# Nanobody mutants against a VOC domain-containing protein

The target, a VOC domain-containing protein: MITHFSKLTLQTVSIQGVHQVYADRLGFPISSQSDKQITFQVTPDFRLTFVEVYEPISPAHIAFQVPYSLFHESAKKIKESGLLIVRWEDGHDIDEEKGRLNLYFRDGDGNLLEIIAHEYVSEEVVEPSTPLHVLYLREVGCPVESVPVFTQWLKSNLSMKTYEDGDIFNFVISGTAHIVATWKNRPWIPIAMKALPPKMHVTFGTPDQTFLQKVRRRFEKSNVLFHSDAQELTFVKKGYSFSVIHTPEFAPDIPSKLQLPLSIST

The starting nanobody, numbered sequentially: EVQLVESGGGLVQPGGSLTLSCAASGSIADALLLAWYRQAPGKKRELVAGIFIIGYLTYADSVKGRFTISRDNAKNSVYLQMNSLRAEDTAVYYCAVILDPETEGAHWGQGTLVTVSS

Computed backbone of the complex, before any changes:
Amino acid sequence: MITHFSKLTLQTVSIQGVHQVYADRLGFPISSQSDKQITFQVTPDFRLTFVEVYEPISPAHIAFQVPYSLFHESAKKIKESGLLIVRWEDGHDIDEEKGRLNLYFRDGDGNLLEIIAHEYVSEEVVEPSTPLHVLYLREVGCPVESVPVFTQWLKSNLSMKTYEDGDIFNFVISGTAHIVATWKNRPWIPIAMKALPPKMHVTFGTPDQTFLQKVRRRFEKSNVLFHSDAQELTFVKKGYSFSVIHTPEFAPDIPSKLQLPLSIST
Amino acid sequence: EVQLVESGGGLVQPGGSLTLSCAASGSIADALLLAWYRQAPGKKRELVAGIFIIGYLTYADSVKGRFTISRDNAKNSVYLQMNSLRAEDTAVYYCAVILDPETEGAHWGQGTLVTVSS
């Protein structure tokens, strides 16, 4: 099965601006940098890459999971960084619902960033990384024309799961990875930002080589155009670019040890 | 309907180089995939190299380090630089693009023959 997001590649209009936000203000370690590209090693298992472009970009939405016990420390680091905090209409910033905490903020490209914490997530399974205490990338927003069509495709072809199937919004989940399938005309909360489709490359990880071979056979049977080698399968779907890569170093029981509801064996 | 025309195929000796070009009749700037495929006699068509969204590059293992895909949006063109050619690279090479996120259908060129032979 897919266990996590392994890499995310986003666009930026300025590598220097990304450096200021992610390296200088948020303390994310740089693993590589060139004139046109910068990569951060956010956790041992997740890298974030930005590619410079000379065209307008559509902002993305991503959420970093942090430990529930450290959420307010992480929020404090963001507030002290000088980054723009997004507030709800009544002026509050940290949103709380039984056992869940969120904070939204923006980077220099207008991306809607989030830290999120859940009380049910077990805290001694994955070591927190960076000054924000990132455990893993949890959410990647994917605005689409039809949420049911995209959801069903992900479930059938990548063996992903949902809590429920909605018409305009779903979390489509495998391991720690949560694709946020949302109708392209639905605004992102807590603000009225339209869910416009960003150009991005989303890379899933799996420690299971047999699963990667299974996905390859599914694509051959359904005539999906893709590229594959022994370690990677790459394709496009609904205007987004994806890979599934073999990550043998990722312990396959991490999602169940984290107590994630759709990863717990019942 | 976009039209794709490949050129630059021909006969080349082993160890030689060749550059394939693919000219599109319309814009490729927003393409979801720009790719070169090849089909040798009796074999299935296979992807050789691809440029995915935001410039994510893929190469078949058999060509890594020898072939380079590139694009020129101003000329609506895709290129394949082929170096250190081998007999097993003999095939018809096709240009392909995916433009529409909803239909996801590929547009194909007619192909250009590359023969690697003494």
């Amino acid at each position: 099965m897919i266990t996590h997001f392994s890499k995310l590649t986003l666009q930026t209009v300025s590598i220097q601006g990304v450096h200021q936000v992610y390296a200088d203000r948020l303390g994310f370690p740089i693993s590589s940098q060139s004139d046109k590209q910068i990569t951060f090693q956010v956790t041992p298992d997740f890298r974030l890459t930005f590619v410079e472009v000379y065209e307008p970009i559509s902002p993305a939405h991503i959420a970093f999971q942090v430990p529930y016990s450290l959420f307010h420390e992480s929020a404090k680091k963001i507030k002290e960084s000088g980054l723009l905090i997004v507030r709800w209409e009544d002026g509050h910033d940290i949103d709380e619902e039984k056992g869940r905490l969120n904070l939204y903020f923006r980077d220099g490209d207008g991306n809607l960033l989030e830290i999120i914490a859940h009380e049910y997530v077990s805290e001694e399974v994955v070591e927190p990384s960076t000054p924000l205490h990132v455990l893993y990338l949890r959410e990647v927003g994917c605005p689409v024309e039809s949420v049911p069509v995209f959801t069903q495709w992900l479930k059938s072809n990548l063996s992903m799961k949902t809590y429920e199937d909605g018409d305009i919004f779903n979390f489509v989940i495998s391991g720690t990875a949560h694709i946020v399938a949302t109708w392209k005309n639905r605004p992102w909360i807590p603000i009225a930002m339209k869910a416009l489709p960003p150009k991005m490359h989303v890379t899933f990880g799996t420690p299971d080589q047999t699963f990667l071979q299974k996905v390859r056979r599914r694509f051959e049977k359904s005539n999906v155009l893709f590229h594959s080698d022994a370690q990677e399968l790459t394709f496009v779907k609904k205007g987004y670019s994806f890979s599934v890569i073999h990550t043998p170093e990722f312990a396959p029981d991490i999602p169940s040890k984290l107590q994630l509801p759709l990863s717990i064996s019942t | 309907e976009v039209q794709l025309v490949e050129s630059g195929g021909g006969l080349v000796q082993p160890g030689g180089s060749l550059t394939l070009s693919c000219a599109a009749s319309g814009s490729i700037a927003d393409a979801l995939l720009l790719a070169w495929y090849r089909q040798a006699p009796g074999k299935k068509r296979e992807l050789v190299a691809g440029i995915f969204i935001i410039g994510y590059l893929t190469y078949a293992d058999s060509v890594k380090g020898r072939f380079t895909i590139s694009r020129d949006n101003a000329k609506n063109s895709v290129y394949l630089q082929m170096n250190s050619l081998r007999a097993e690279d003999t095939a018809v090479y096709y240009c392909a693009v995916i433009l529409d996120p909803e239909t996801e259908g590929a547009h194909w060129g007619q192909g250009t023959l590359v023969t690697v032979s003494s």

All structures and binding outcomes here were predicted computationally, and none was measured.

## CDR3 and the target's Lys238 loop

Relative to the starting design, binder Pro101 to Tyr was predicted to bind far worse. The proline had rested against target Lys238, but the mutant could not be placed reliably on the target, leaving no new contacts to interpret. Proline restricts the backbone, so it may have helped shape CDR3. The start remained the running best.

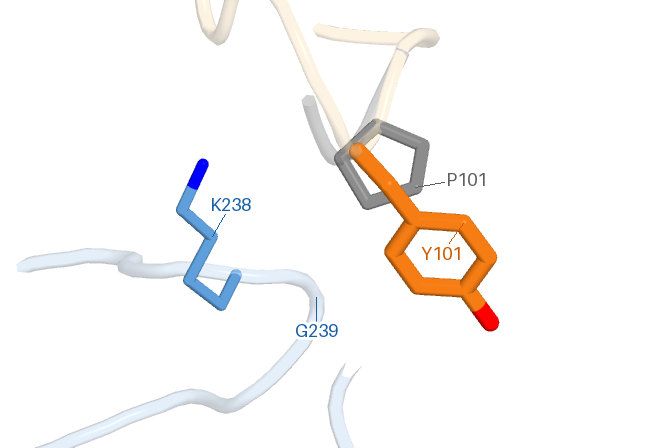
Binder Pro101 to Tyr near target Lys238 and Gly239, with the old side chain gray, the new one orange and target residues blue. Throughout, dashed lines are the polar contacts of just the one model drawn; the text follows the consensus of the predictions, so the two can differ.

## CDR2 and the target's strands

Binder Thr58 to Val made a design predicted to be superior to the running best, and was carried forward. Both side chains lay against target His227 and Thr234, although the mutant lost a backbone hydrogen bond from binder Tyr59 to that histidine. Valine has a methyl where threonine has a hydroxyl, suggesting that this spot preferred a nonpolar group of similar shape.

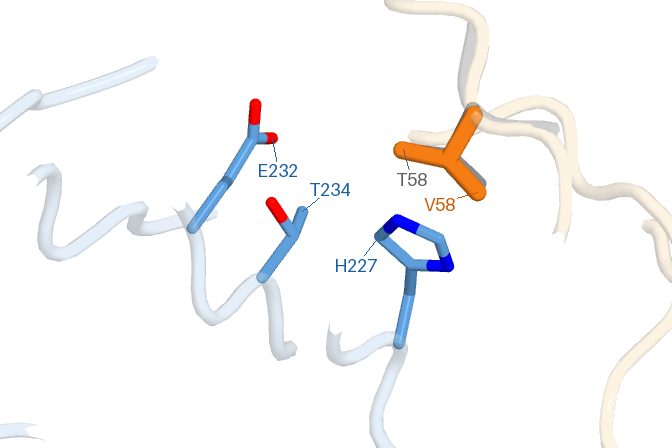
Binder Thr58 to Val, with target His227, Glu232 and Thr234.

Binder Tyr56 to Lys was computed to be about neutral for binding, so tyrosine stayed. Lysine still touched target His201 and Thr234, and replaced the hydrogen bond to target Glu232 with a salt bridge. Its hydrocarbon stem and charged tip plausibly stood in for the ring and hydroxyl. Elsewhere, binder Glu104 gained contact with target Lys238, while binder Val58 lost target Thr234.

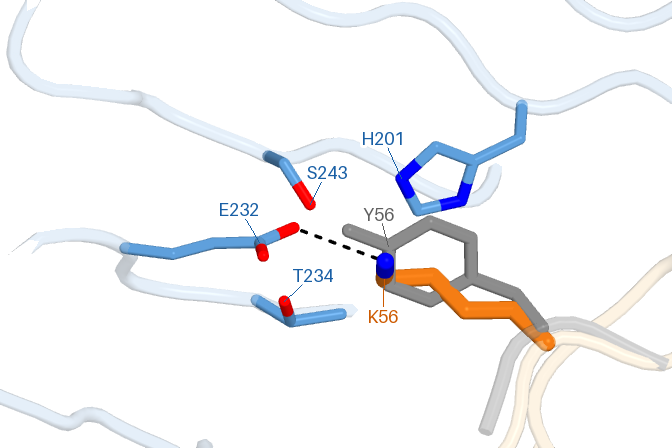
Binder Tyr56 to Lys, with target His201, Glu232 and Thr234.

For binder Val58 to Asn, the predicted call was sharply reduced binding. Asparagine reached target His227 but missed Thr234. It is more polar than valine and lacks the branch near the backbone that valine and threonine share, so both shape and polarity may have counted against it.

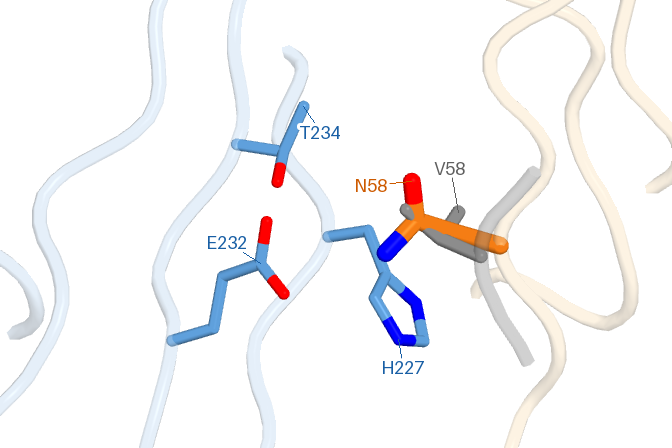
Binder Val58 to Asn, with target His227, Glu232 and Thr234.

## CDR1 and the CDR2 loop

The binder bearing Leu32 to Gln and Ile54 to Leu outperformed the running best in the predictions, and both mutations were kept. Gln32 retained contact with target Val236 but gave up Gly239. Leu54 stayed against target Thr9, Gln11, Lys199 and Met200, exchanging His201 for Leu10. Next door, binder Ile53 gained target Gly239 and traded its packing against Ser241 for a backbone hydrogen bond. Leucine's different branching may have let the loop settle better, but neither mutation was tested alone, so neither can take the credit.

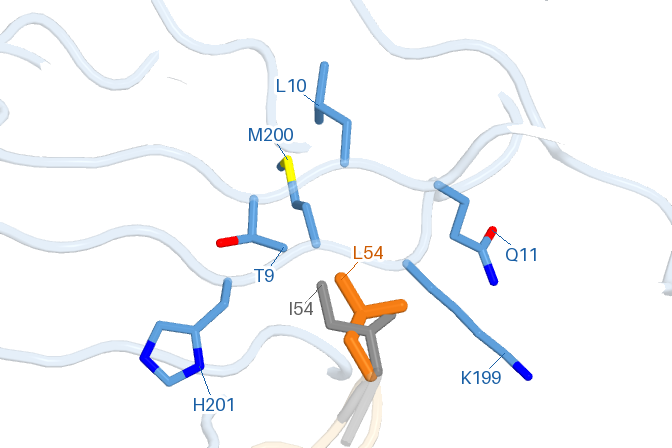
Binder Ile54 to Leu, with target Thr9, Leu10, Gln11, Lys199, Met200 and His201.

Relative to the running best, binder Tyr56 to Asp was expected to bind much worse. Aspartate hydrogen-bonded to target His201, but lost the ring's packing and the hydrogen bond to target Glu232. The backbone bond from binder Ile53 to target Ser241 also disappeared. Since lysine had been tolerated, the likely problems were short reach and a negative charge near the target's glutamate.

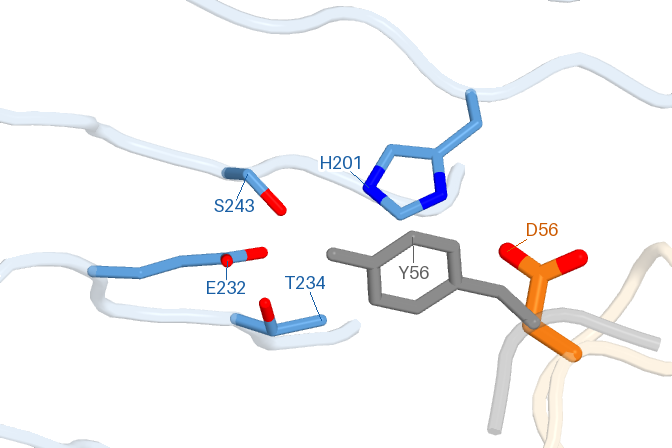
Binder Tyr56 to Asp, with target His201, Glu232 and Thr234.

Phe52 to Arg together with Leu54 to His made the binder far inferior to the running best in modelled binding. Phe52 had covered target His227, Thr234, Phe235 and Val236. The mutant docked differently, with Arg52 against target Gly17 and Gly108 and salt-bridged to Asp109, and His54 against target Leu84 and Arg106. Making both hydrophobic residues polar probably undermined the original fit, though their effects could not be separated.

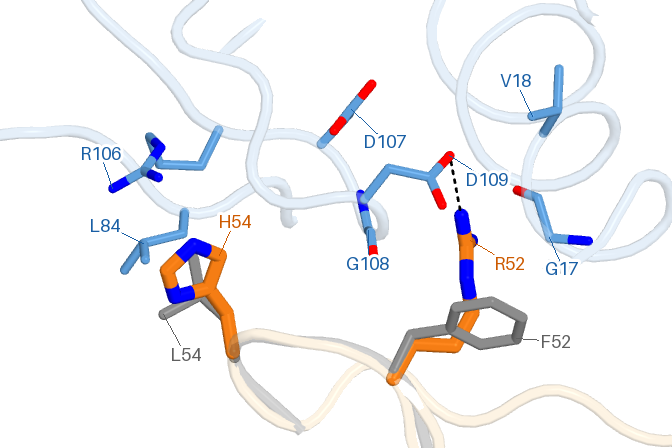
Binder Phe52 to Arg and Leu54 to His, with the old binder laid onto the new pose near target Gly17, Leu84, Arg106, Gly108 and Asp109.

## CDR3 near target Lys237 and Lys238

Binder Glu104 to Asp was predicted to be roughly neutral for binding and was not retained. Like glutamate, aspartate touched target Lys237 and Lys238, with a salt bridge to the former and a hydrogen bond to the latter's backbone. It added a salt bridge to Lys238, while binder Glu102 came near the like-charged target Glu145. Either acid appeared to suit these lysines, and the extra bridge brought no evident gain.

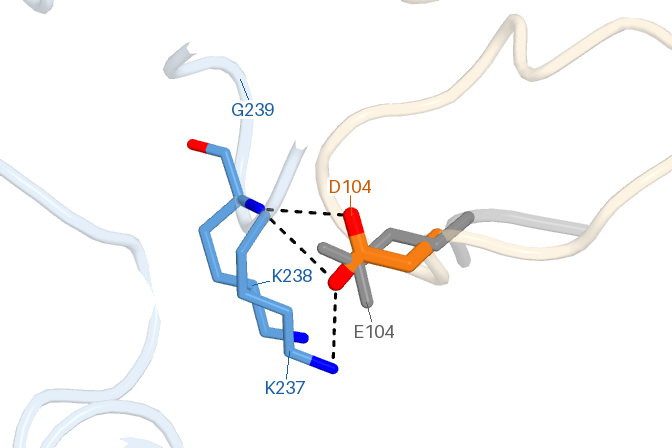
Binder Glu104 to Asp, with target Lys237, Lys238 and Gly239.

For binder Gly105 to Glu, the computed verdict was enhanced binding, and this mutant became the running best. Neither residue made a consistent contact with the target, so the contacts did not explain the result. Replacing a flexible glycine might have steadied CDR3, but that is conjecture.

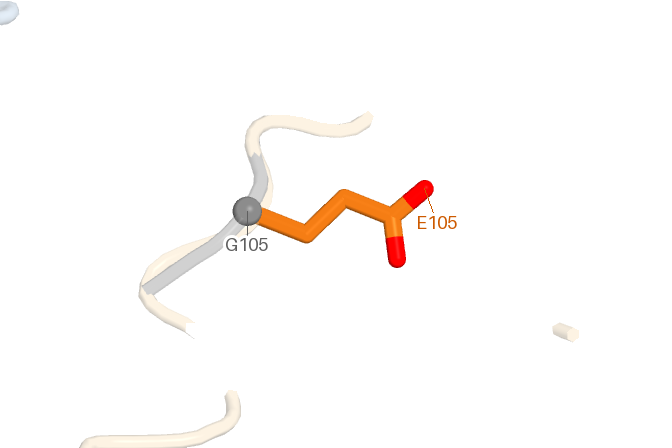
Binder Gly105 to Glu, with no target residue close enough to draw.

## CDR2 positions 52 and 54

The binder bearing Leu54 to Gly underperformed the running best in predicted binding. Leucine had spanned target Thr9, Leu10, Gln11, Lys199 and Met200, whereas glycine only grazed Gln11 and Lys199. Binder Ile53 lost its backbone bond to target Ser241, and binder Lys64 its salt bridge to target Asp229. Removing the side chain presumably left this patch uncovered and loosened the loop.

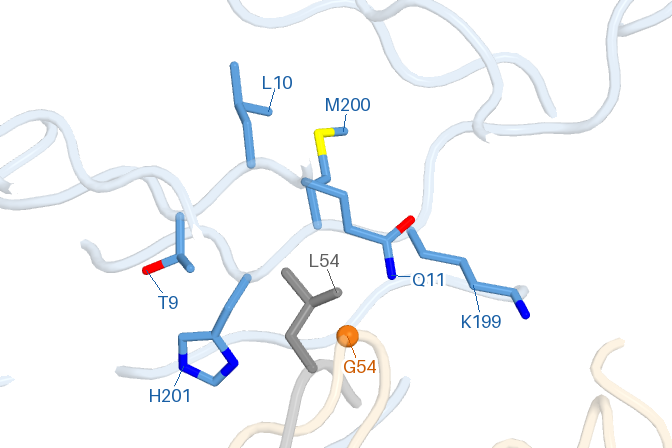
Binder Leu54 to Gly, with target Thr9, Leu10, Gln11, Lys199 and Met200.

Compared with the running best, binder Phe52 to Leu was predicted to bind far worse. Of the ring's partners, target His227, Thr234, Phe235 and Val236, leucine kept only Val236. Binder Gln32 and Ile53 both lost that valine, and the backbone bond to target Ser241 went too. Hydrophobicity alone seemed insufficient here, probably because it took a broad, flat ring to cover the strand surface.

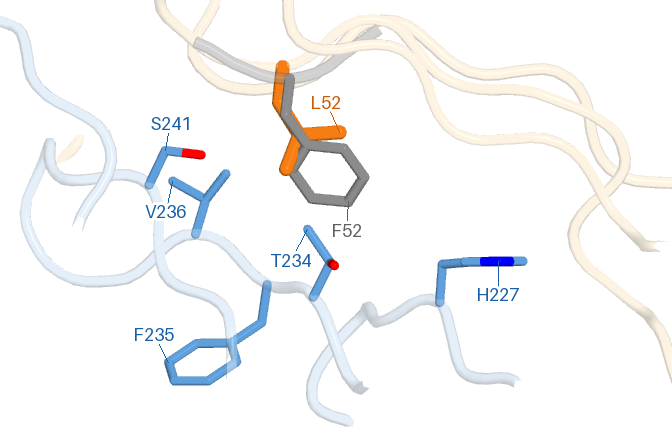
Binder Phe52 to Leu, with target His227, Thr234, Phe235 and Val236.

In terms of computed binding, Leu54 to Phe left the binder greatly inferior to the running best. The ring kept target Thr9, Gln11 and Lys199 and reached Val51, but lost Leu10 and Met200. Again binder Ile53 lost its bond to target Ser241, and binder Gln32 its contact with target Val236. Alongside the glycine result, this suggested a site sized for a medium aliphatic side chain.

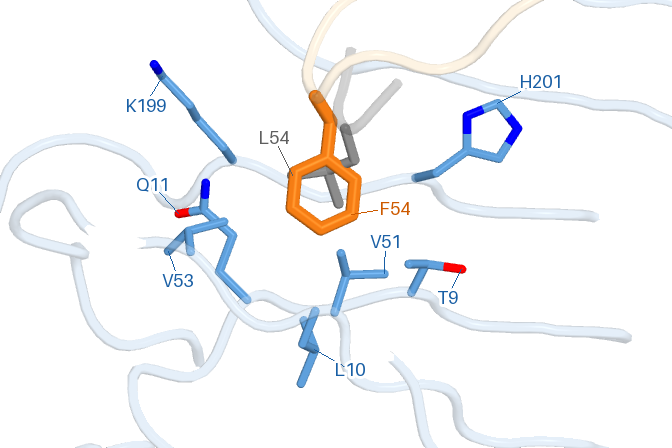
Binder Leu54 to Phe, with target Thr9, Leu10, Gln11, Val51 and Lys199.

## CDR3, CDR1 and the target's loops

Binder Pro101 to Tyr, this time on the current running best, was predicted to be detrimental to binding. Proline had only brushed target Lys238 and Gly239, while tyrosine lay against both. The fuller contact did not explain the loss, which again pointed to a possible role for proline in holding the loop's shape.

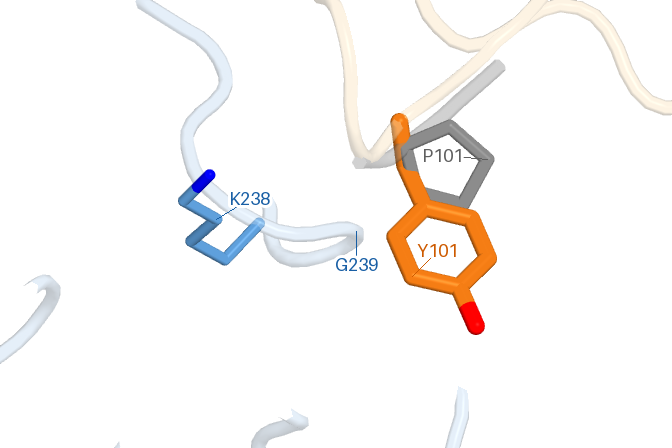
Binder Pro101 to Tyr, with target Lys238 and Gly239.

For binder Leu33 to Ile, the prediction was a large drop in binding. Leucine had sat against target Leu225, whereas isoleucine met target Val236. Binder Tyr37 picked up Leu225, but binder Gln32 lost Val236 and the backbone bond to target Ser241 was absent. These side chains are isomers, so branching closer to the backbone may have disturbed the neighbouring packing.

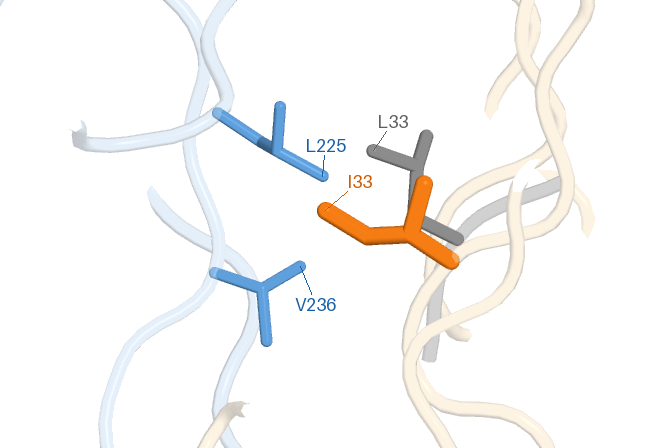
Binder Leu33 to Ile, with target Leu225 and Val236.

The binder bearing Glu102 to Pro fell far short of the running best in modelled binding. Glutamate had made a salt bridge and a backbone hydrogen bond with target Lys238, despite lying against the like-charged target Glu145. Proline held no lasting contact, and binder Ile53 lost target Val236 and Gly239. Lacking both a charge and a backbone NH, proline was probably unable to replace those interactions, and may also have bent the loop.

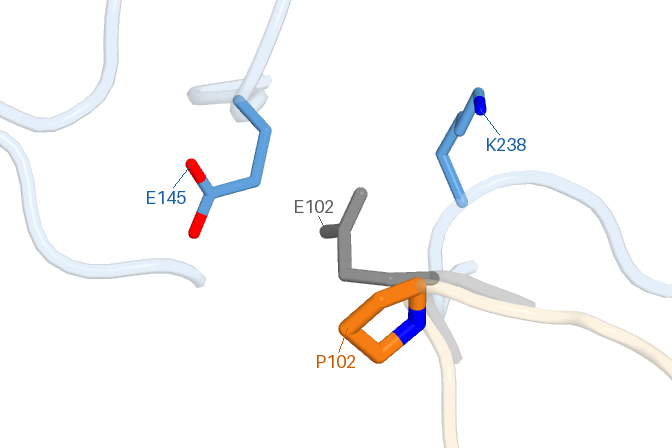
Binder Glu102 to Pro, with target Glu145 and Lys238.

## The whole interface

The best design overall carried Leu32 to Gln, Ile54 to Leu, Thr58 to Val and Gly105 to Glu. It was predicted to bind far better than the start, with a confidently modelled interface.

Its sequence: EVQLVESGGGLVQPGGSLTLSCAASGSIADAQLLAWYRQAPGKKRELVAGIFILGYLVYADSVKGRFTISRDNAKNSVYLQMNSLRAEDTAVYYCAVILDPETEEAHWGQGTLVTVSS

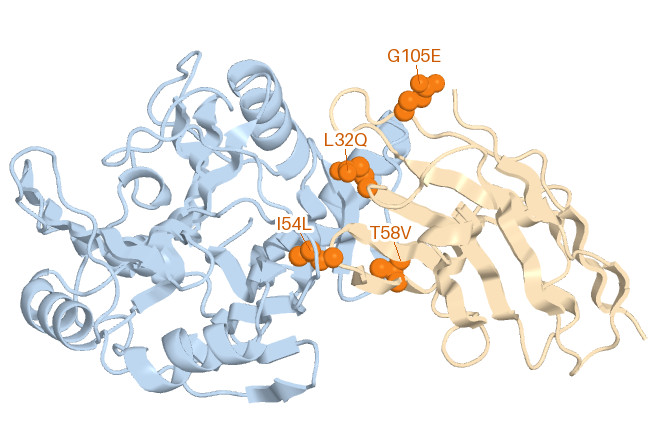
The final complex, with the target pale blue, the binder pale orange and side chains that differ from the start as orange spheres.

The predictions favored a closely fitted CDR2 on the target's strands: an aromatic ring at binder position 52, a medium aliphatic residue at 54, and a small, branched, nonpolar one at 58. Position 56 suited a long side chain able to bond with target Glu232, either tyrosine or lysine. Many poorer mutants lost the backbone bond from binder Ile53 to target Ser241, making it a possible sign of a well-seated loop.

Around that core, they favored binder Leu33 against target Leu225, proline at 101, glutamate over glycine at 105, and acids at 102 and 104 facing target Lys237 and Lys238. They disfavored aspartate at 56, asparagine at 58, glycine or phenylalanine at 54 and proline at 102, and even the conservative-looking swaps to isoleucine at 33 and leucine at 52.